# Substitutions in a minibinder against HigB

The target was the bacterial endoribonuclease HigB.

Target sequence: MIISYRHKGLELYATKGDRSKLQQSHVTKIRLILTRLDAARSPEQMNQVGYAFHSLKGNLEGFYAVKVSGNWRIIFRFEGENAADVDYIDYH

Starting binder sequence: MLYKNFYSNWSLDQLEREKARLLAAIRKAAAKSDDYEAHFTPENEQYVIYRQVAELFEEKKRAAQ

A model of the two together, with the target as the first chain:
């Protein structure tokens, strides 16, 4: 289950169904990723075809990333069986 | 896959709108493809989510009556 968000637009969608702070062209993929992440009990369960799942390093050590579109990623960490600090970032 | 957990605290109004959005997105993708009906099968993850949102909507609607 997802227990916390860093990105307010993701949090508004996940808690209220409010898509207004998200790029509309990404919402279908964001929905798929968030619904799967909420069901996941470990980061490895997000290793799906087309997700470009990988671990992050440096100041994001302990985080994982999956691809939304282009350079856009959803990143997250796990606390036990729960996803936490879920964020939505653009890789440049 | 149990997508209902993600939606478990959504209101009836939020679930109704999400159900409609999911159906519209599936229909739009199906209209662009060679096989319209393939988009309305368990192989399409968006259809699985749609079905679970629709089920949750009906469950909460009955509980509110």
């Amino acid at each position: 289950m997802i227990i916390s968000y860093r990105h307010k637009g993701l949090e508004l969608y996940a808690t209220k169904g409010d898509r207004s702070k998200l790029q509309q062209s990404h919402v279908t993929k964001i929905r798929l990723i968030l619904t799967r992440l909420d069901a996941a009990r470990s980061p490895e369960q997000m290793n799906q075809v087309g997700y470009a799942f990988h671990s992050l390093k440096g100041n994001l050590e302990g985080f994982y990333a999956v691809k939304v579109s282009g350079n856009w990623r959803i990143i997250f960490r796990f606390e036990g069986e729960n996803a936490a600090d879920v964020d939505y970032i653009d890789y440049h | 896959m149990l997508y209902k957990n993600f939606y478990s605290n959504w209101s009836l109004d939020q679930l109704e709108r999400e159900k409609a959005r999911l159906l519209a997105a599936i229909r739009k993708a199906a209209a662009k493809s060679d096989d319209y009906e393939a988009h309305f099968t368990p192989e399409n993850e968006q259809y699985v989510i749609y079905r679970q949102v629709a089920e949750l909507f009906e469950e909460k609607k009955r509980a509110a009556q």

All structures and binding effects described here were inferred by computation, and none was measured.

## 1. E18→L

The starting design served as the first baseline. Its E18, in helix 2, lay against target Y13, hydrogen-bonded to it and formed a salt bridge with target R31. Substituting leucine was predicted to impair binding severely, so E18 stayed.

The mutant could not be placed reliably on HigB. Leucine offers neither a charge nor a hydrogen-bonding side chain, which probably explained the loss.

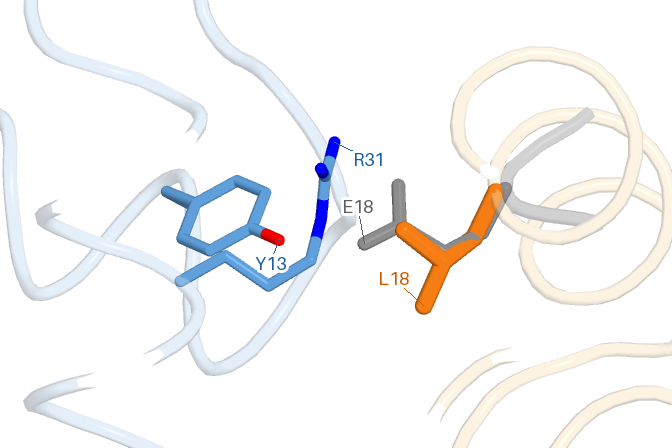
Binder E18→L laid onto the baseline pose, with the old side chain in gray, the new one in orange and target Y13 and R31 in blue. In every panel, a dashed line is a polar contact in that particular model; a bond that most other predictions lack is treated as absent in the text.

## 2. Y3→W

Binder Y3, in helix 1, rested against target T35. With tryptophan there, the mutant ranked lower and was set aside.

W3 made no lasting contact with HigB, and binder L2 replaced M1 against target A39. The larger ring may have fitted poorly beside T35.

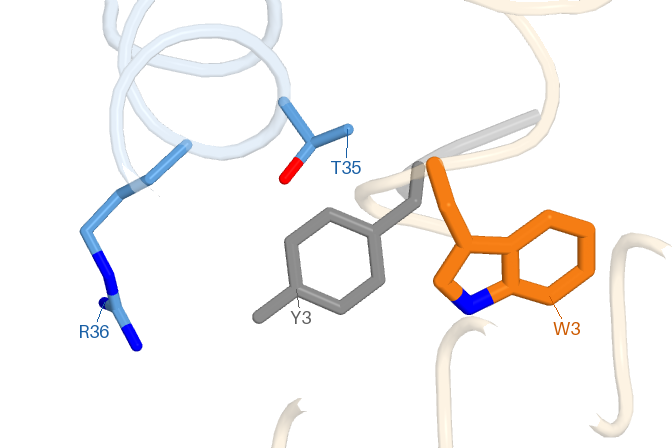
Binder Y3→W with target T35 and R36.

## 3. Q14→E

In helix 2, binder Q14 touched target K16 and hydrogen-bonded to its backbone. Glutamate left predicted binding essentially unchanged, and the baseline kept Q14.

E14 still touched K16 but lost the hydrogen bond, suggesting that this bond mattered little or that a negative charge near the lysine compensated.

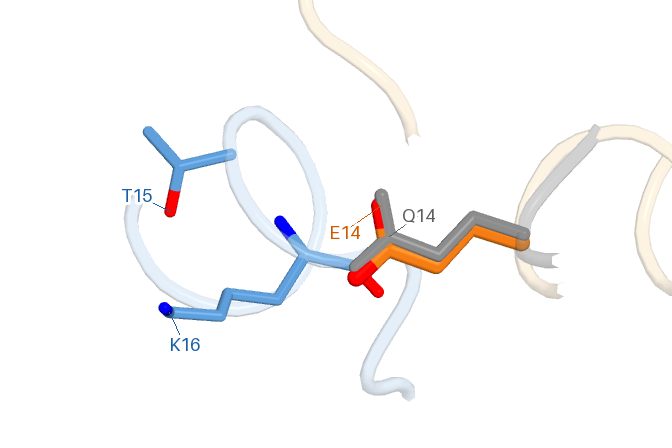
Binder Q14→E with target T15 and K16.

## 4. L22→I

Binder L22, also in helix 2, leaned on target R31. Its isomer isoleucine was predicted to improve binding, and this mutant became the baseline.

I22 kept the R31 contact, while binder Q46 in helix 3 now met target T28 and hydrogen-bonded to the T28 backbone and to R31. Branching closer to the backbone may have let the neighbouring helix settle against HigB.

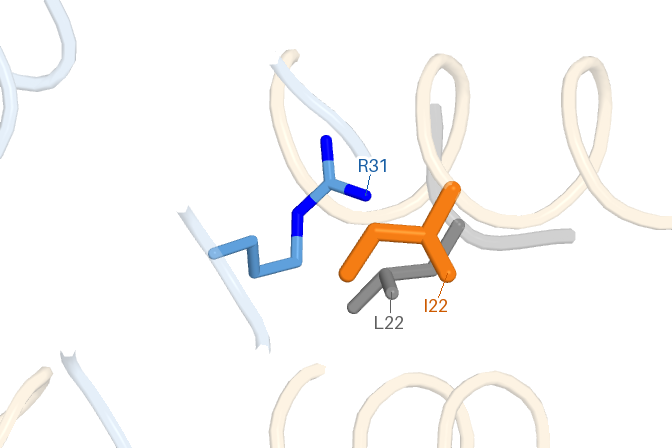
Binder L22→I with target R31.

## 5. Y7→Q

Binder Y7, in helix 1, lay against T35 on a target helix. The predicted effect of glutamine was strongly negative, and Y7 was retained.

No dependable bound arrangement emerged. Although the tyrosine's contact looked modest, its ring probably supplied a packing surface that a flexible amide could not.

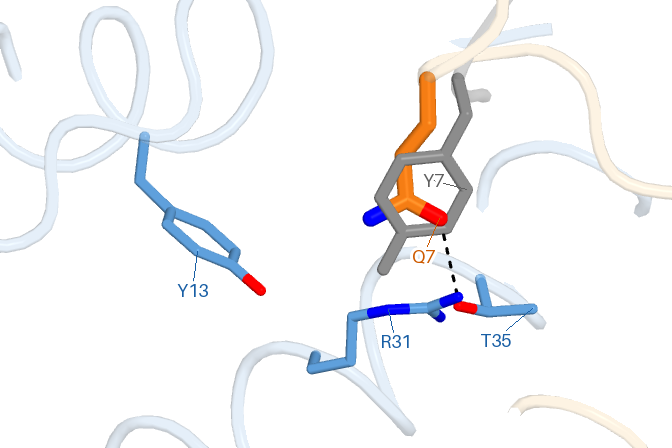
Binder Y7→Q with target Y13, R31 and T35.

## 6. F6→R

Binder F6, in helix 1, nestled among target Y13, A14, L34, T35 and D38, and its backbone hydrogen-bonded to D38. The arginine mutant ranked far lower and was dropped.

Its position on HigB was uncertain. Burying a charge in this largely nonpolar site probably cost more than the nearby D38 could repay.

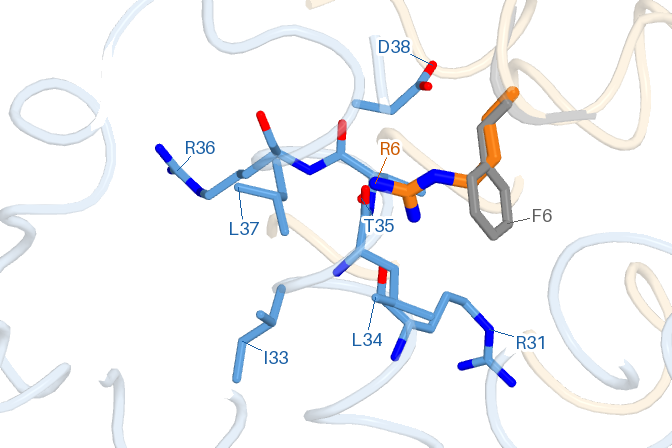
Binder F6→R laid onto the baseline pose, with target residues including L34, T35 and D38.

## 7. W10→F

From a binder loop, W10 contacted target Y13, A14 and G17 and hydrogen-bonded to the A14 backbone. Phenylalanine was expected to reduce affinity sharply, so W10 remained.

F10 touched target A14, T15, K16 and G17 but lost both Y13 and the hydrogen bond. An aromatic ring alone seemed insufficient without the reach and NH donor of the indole.

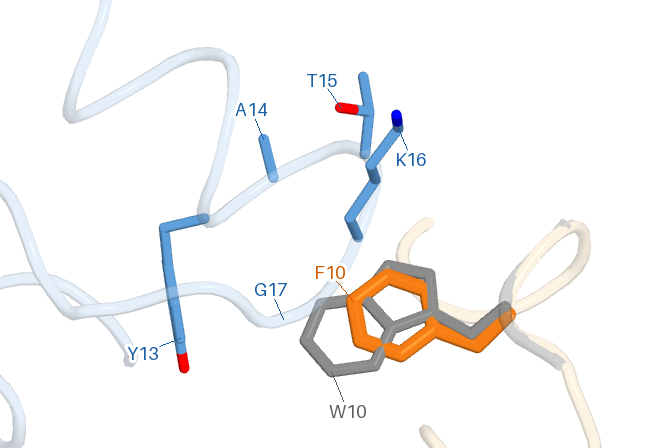
Binder W10→F with target Y13 through G17.

## 8. A25→E

Binder A25, in helix 2, only grazed target T28. The glutamate mutant was predicted to bind more tightly, and E25 joined I22 in the baseline.

E25 formed salt bridges with target R19 and R31 and a hydrogen bond with T28. The gain probably came from an acidic side chain reaching a basic patch that alanine had left unused.

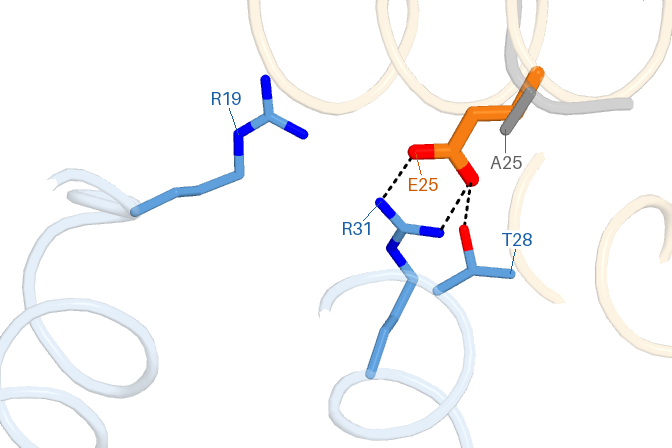
Binder A25→E with target R19, T28 and R31.

## 9. W10→D

Binder W10 still covered target Y13, A14 and G17 and bonded to the A14 backbone. Aspartate had a large negative predicted effect and was not kept.

The model gave no trustworthy placement. A short, charged side chain presumably replaced neither the indole's broad surface nor its hydrogen-bond donor.

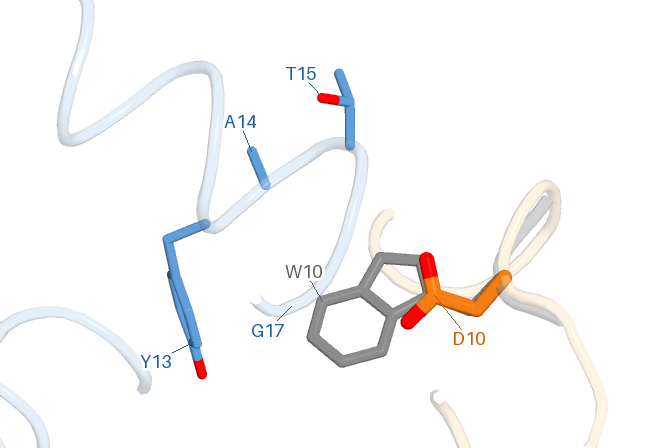
Binder W10→D laid onto the baseline pose, with target Y13, A14, T15 and G17.

## 10. F6→R

This substitution recurred, now with E25 present, at the binder residue lodged among target Y13, A14, L34, T35 and D38. The mutant was predicted to bind far more weakly, and F6 stayed.

Again the complex was poorly defined. The added salt bridges apparently could not make up for losing the phenyl ring.

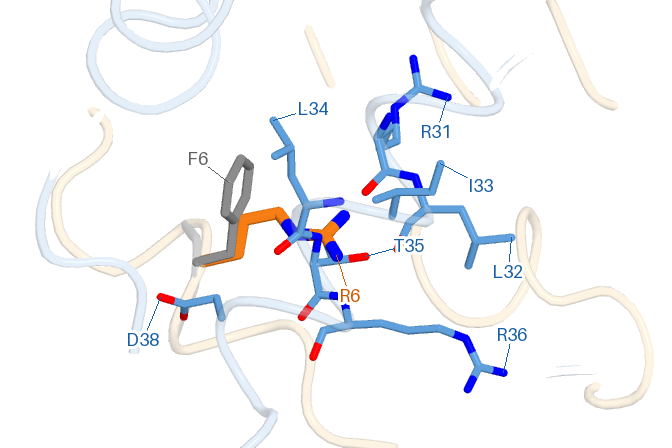
Binder F6→R laid onto the baseline pose, with target residues including R31, L34, T35 and D38.

## 11. E25→V

Binder E25 paired with target R19 and R31 and hydrogen-bonded to T28. Valine was predicted to impair binding, leaving the baseline unchanged.

V25 scarcely reached T28, and binder I49 lost its contact with target R31. Removing the glutamate's polar interactions was the likeliest cause.

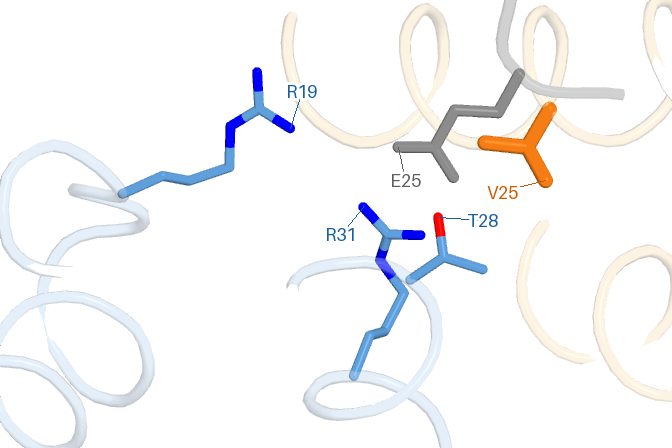
Binder E25→V with target R19, T28 and R31.

## 12. Y7→T

Threonine replaced binder Y7, whose side chain rested on target T35. This mutant ranked much lower and was discarded.

T7 held no consistent contact, and binder Y3 also lost T35, although binder W10 gained target T15 and K16. Together with the glutamine result, this suggested that the large ring helped seat helix 1.

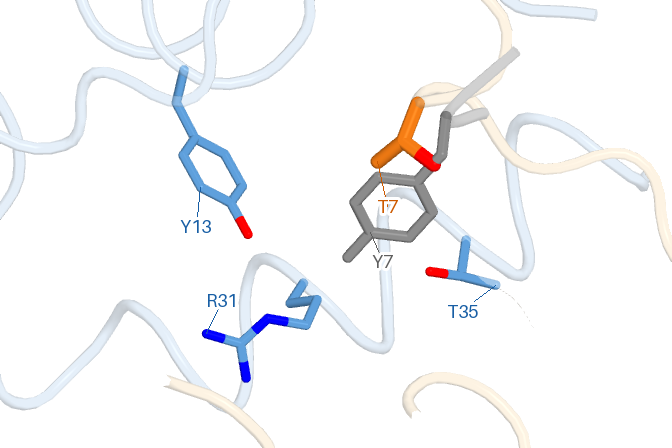
Binder Y7→T with target Y13, R31 and T35.

## 13. E45→P

In helix 3, binder E45 touched target L32 and formed a salt bridge with target R36. The predicted effect of proline was positive, and P45 was carried forward.

P45 kept the L32 contact, lost the salt bridge and added nothing, so the contacts did not explain the gain. Proline often disrupts helices but can suit their first turn, and it may have stiffened the backbone here while presenting a nonpolar surface to L32.

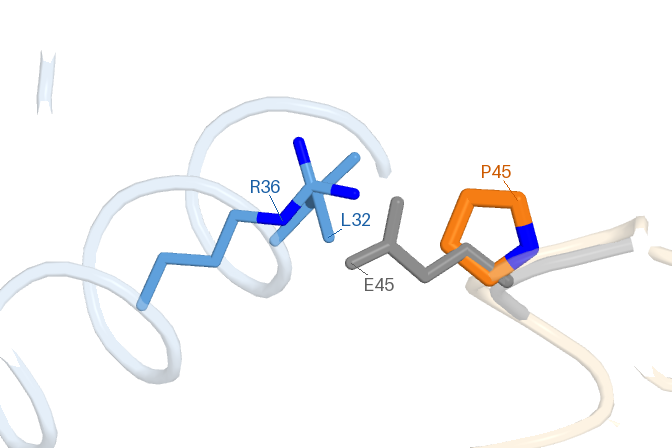
Binder E45→P with target L32 and R36.

## 14. R21→W

Binder R21, in helix 2, lay against target R19, bringing positive charges close together. Tryptophan was predicted to be about neutral for binding, and R21 was retained.

W21 still touched R19 without the repulsion, but binder E25 lost its salt bridge to that arginine. These effects may have cancelled.

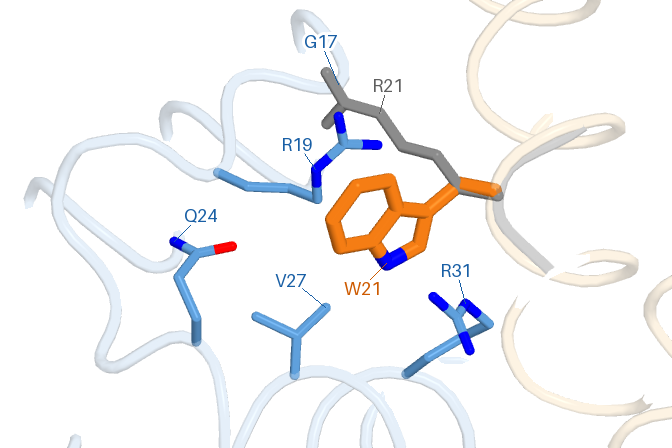
Binder R21→W with target G17, R19, Q24, V27 and R31.

## 15. E18→Y

Tyrosine took the place of binder E18, the hydrogen-bond partner of target Y13 and salt-bridge partner of target R31. It was expected to reduce affinity greatly and was not adopted.

No reliable binding mode was found. As with leucine, the missing carboxylate was a plausible cause, and a hydroxyl on a bulky ring seemed no substitute.

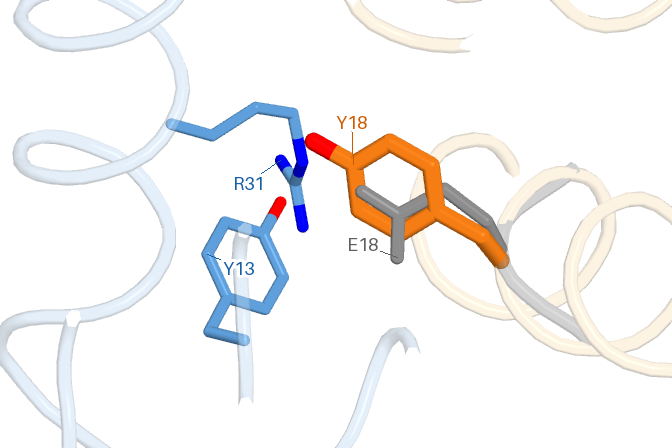
Binder E18→Y laid onto the baseline pose, with target Y13 and R31.

## 16. E25→I

Binder E25, which linked target R19, T28 and R31, was changed to isoleucine. The mutant was predicted to bind much more weakly, so E25 stayed.

I25 touched T28 without the glutamate's polar bonds, and binder Q46 lost its hydrogen bonds to target T28 and R31. That further disruption might explain why isoleucine cost more than valine had, although their baselines differed.

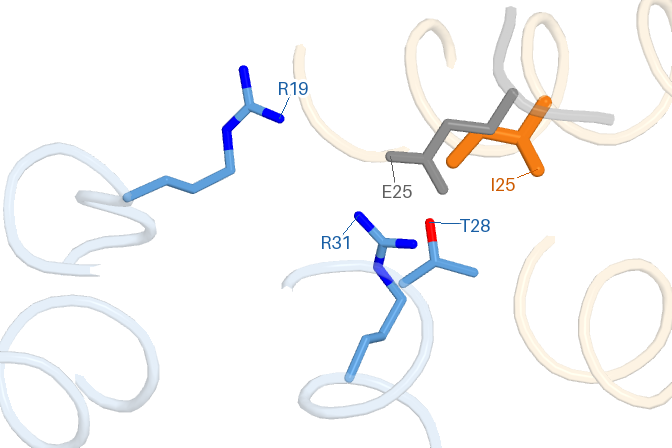
Binder E25→I with target R19, T28 and R31.

## 17. I22→Y

Binder I22 sat against target R31. With tyrosine in its place the design ranked far lower, and I22 was kept.

Y22 still met R31, and binder M1 gained target R36 and A39, but binder P45 lost target L32 and binder Q46 lost target T28. The bulky ring probably displaced helix 3, consistent with the earlier sign that position 22 influenced how that helix sat.

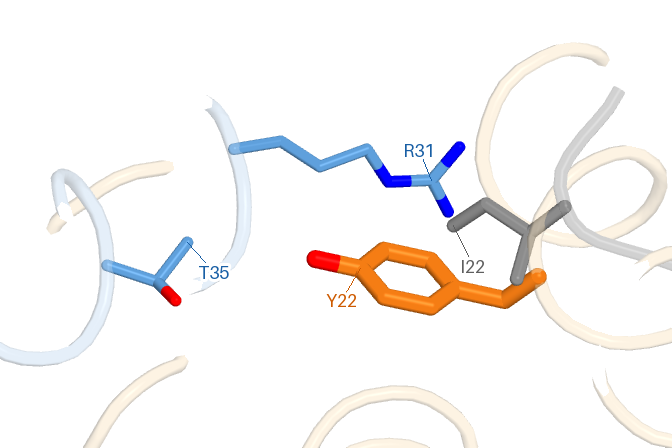
Binder I22→Y with target R31 and T35.

## The final design

The best design overall carried L22→I, A25→E and E45→P. It ranked far higher than the start, and its interface was predicted with confidence.

Final binder sequence: MLYKNFYSNWSLDQLEREKARILAEIRKAAAKSDDYEAHFTPENPQYVIYRQVAELFEEKKRAAQ

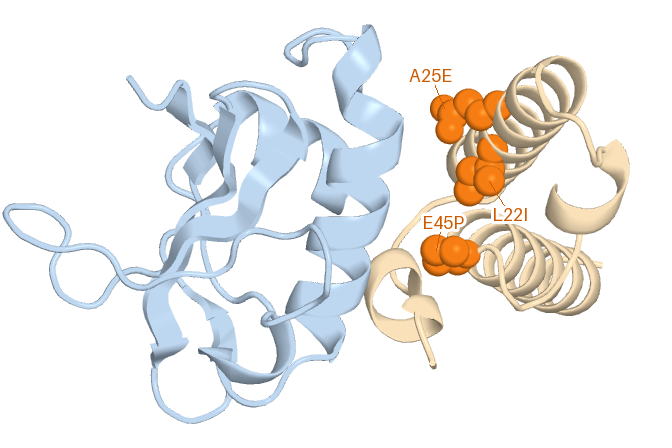
The whole final complex, with HigB in pale blue, the binder in pale orange and side chains that differ from the start as orange spheres.

## What HigB wants from a binder

The predictions favored an aromatic cluster on the binder: F6 among target Y13, A14, L34 and T35, W10 bonded to the target A14 backbone, and Y7 and, less critically, Y3 against target T35. They also favored glutamates at binder positions 18 and 25, the former engaging target Y13 and R31, the latter target R19, T28 and R31.

Isoleucine was preferred at binder position 22, where it accompanied hydrogen bonds from binder Q46 to the target, and proline at position 45, beside target L32. Binder positions 14 and 21 each tolerated the one alternative tried.

The predictions disfavored charge at binder positions 6 and 10, a smaller ring at 10, small polar side chains at 7, uncharged replacements at 18 and 25, and bulkier side chains at 3 and 22.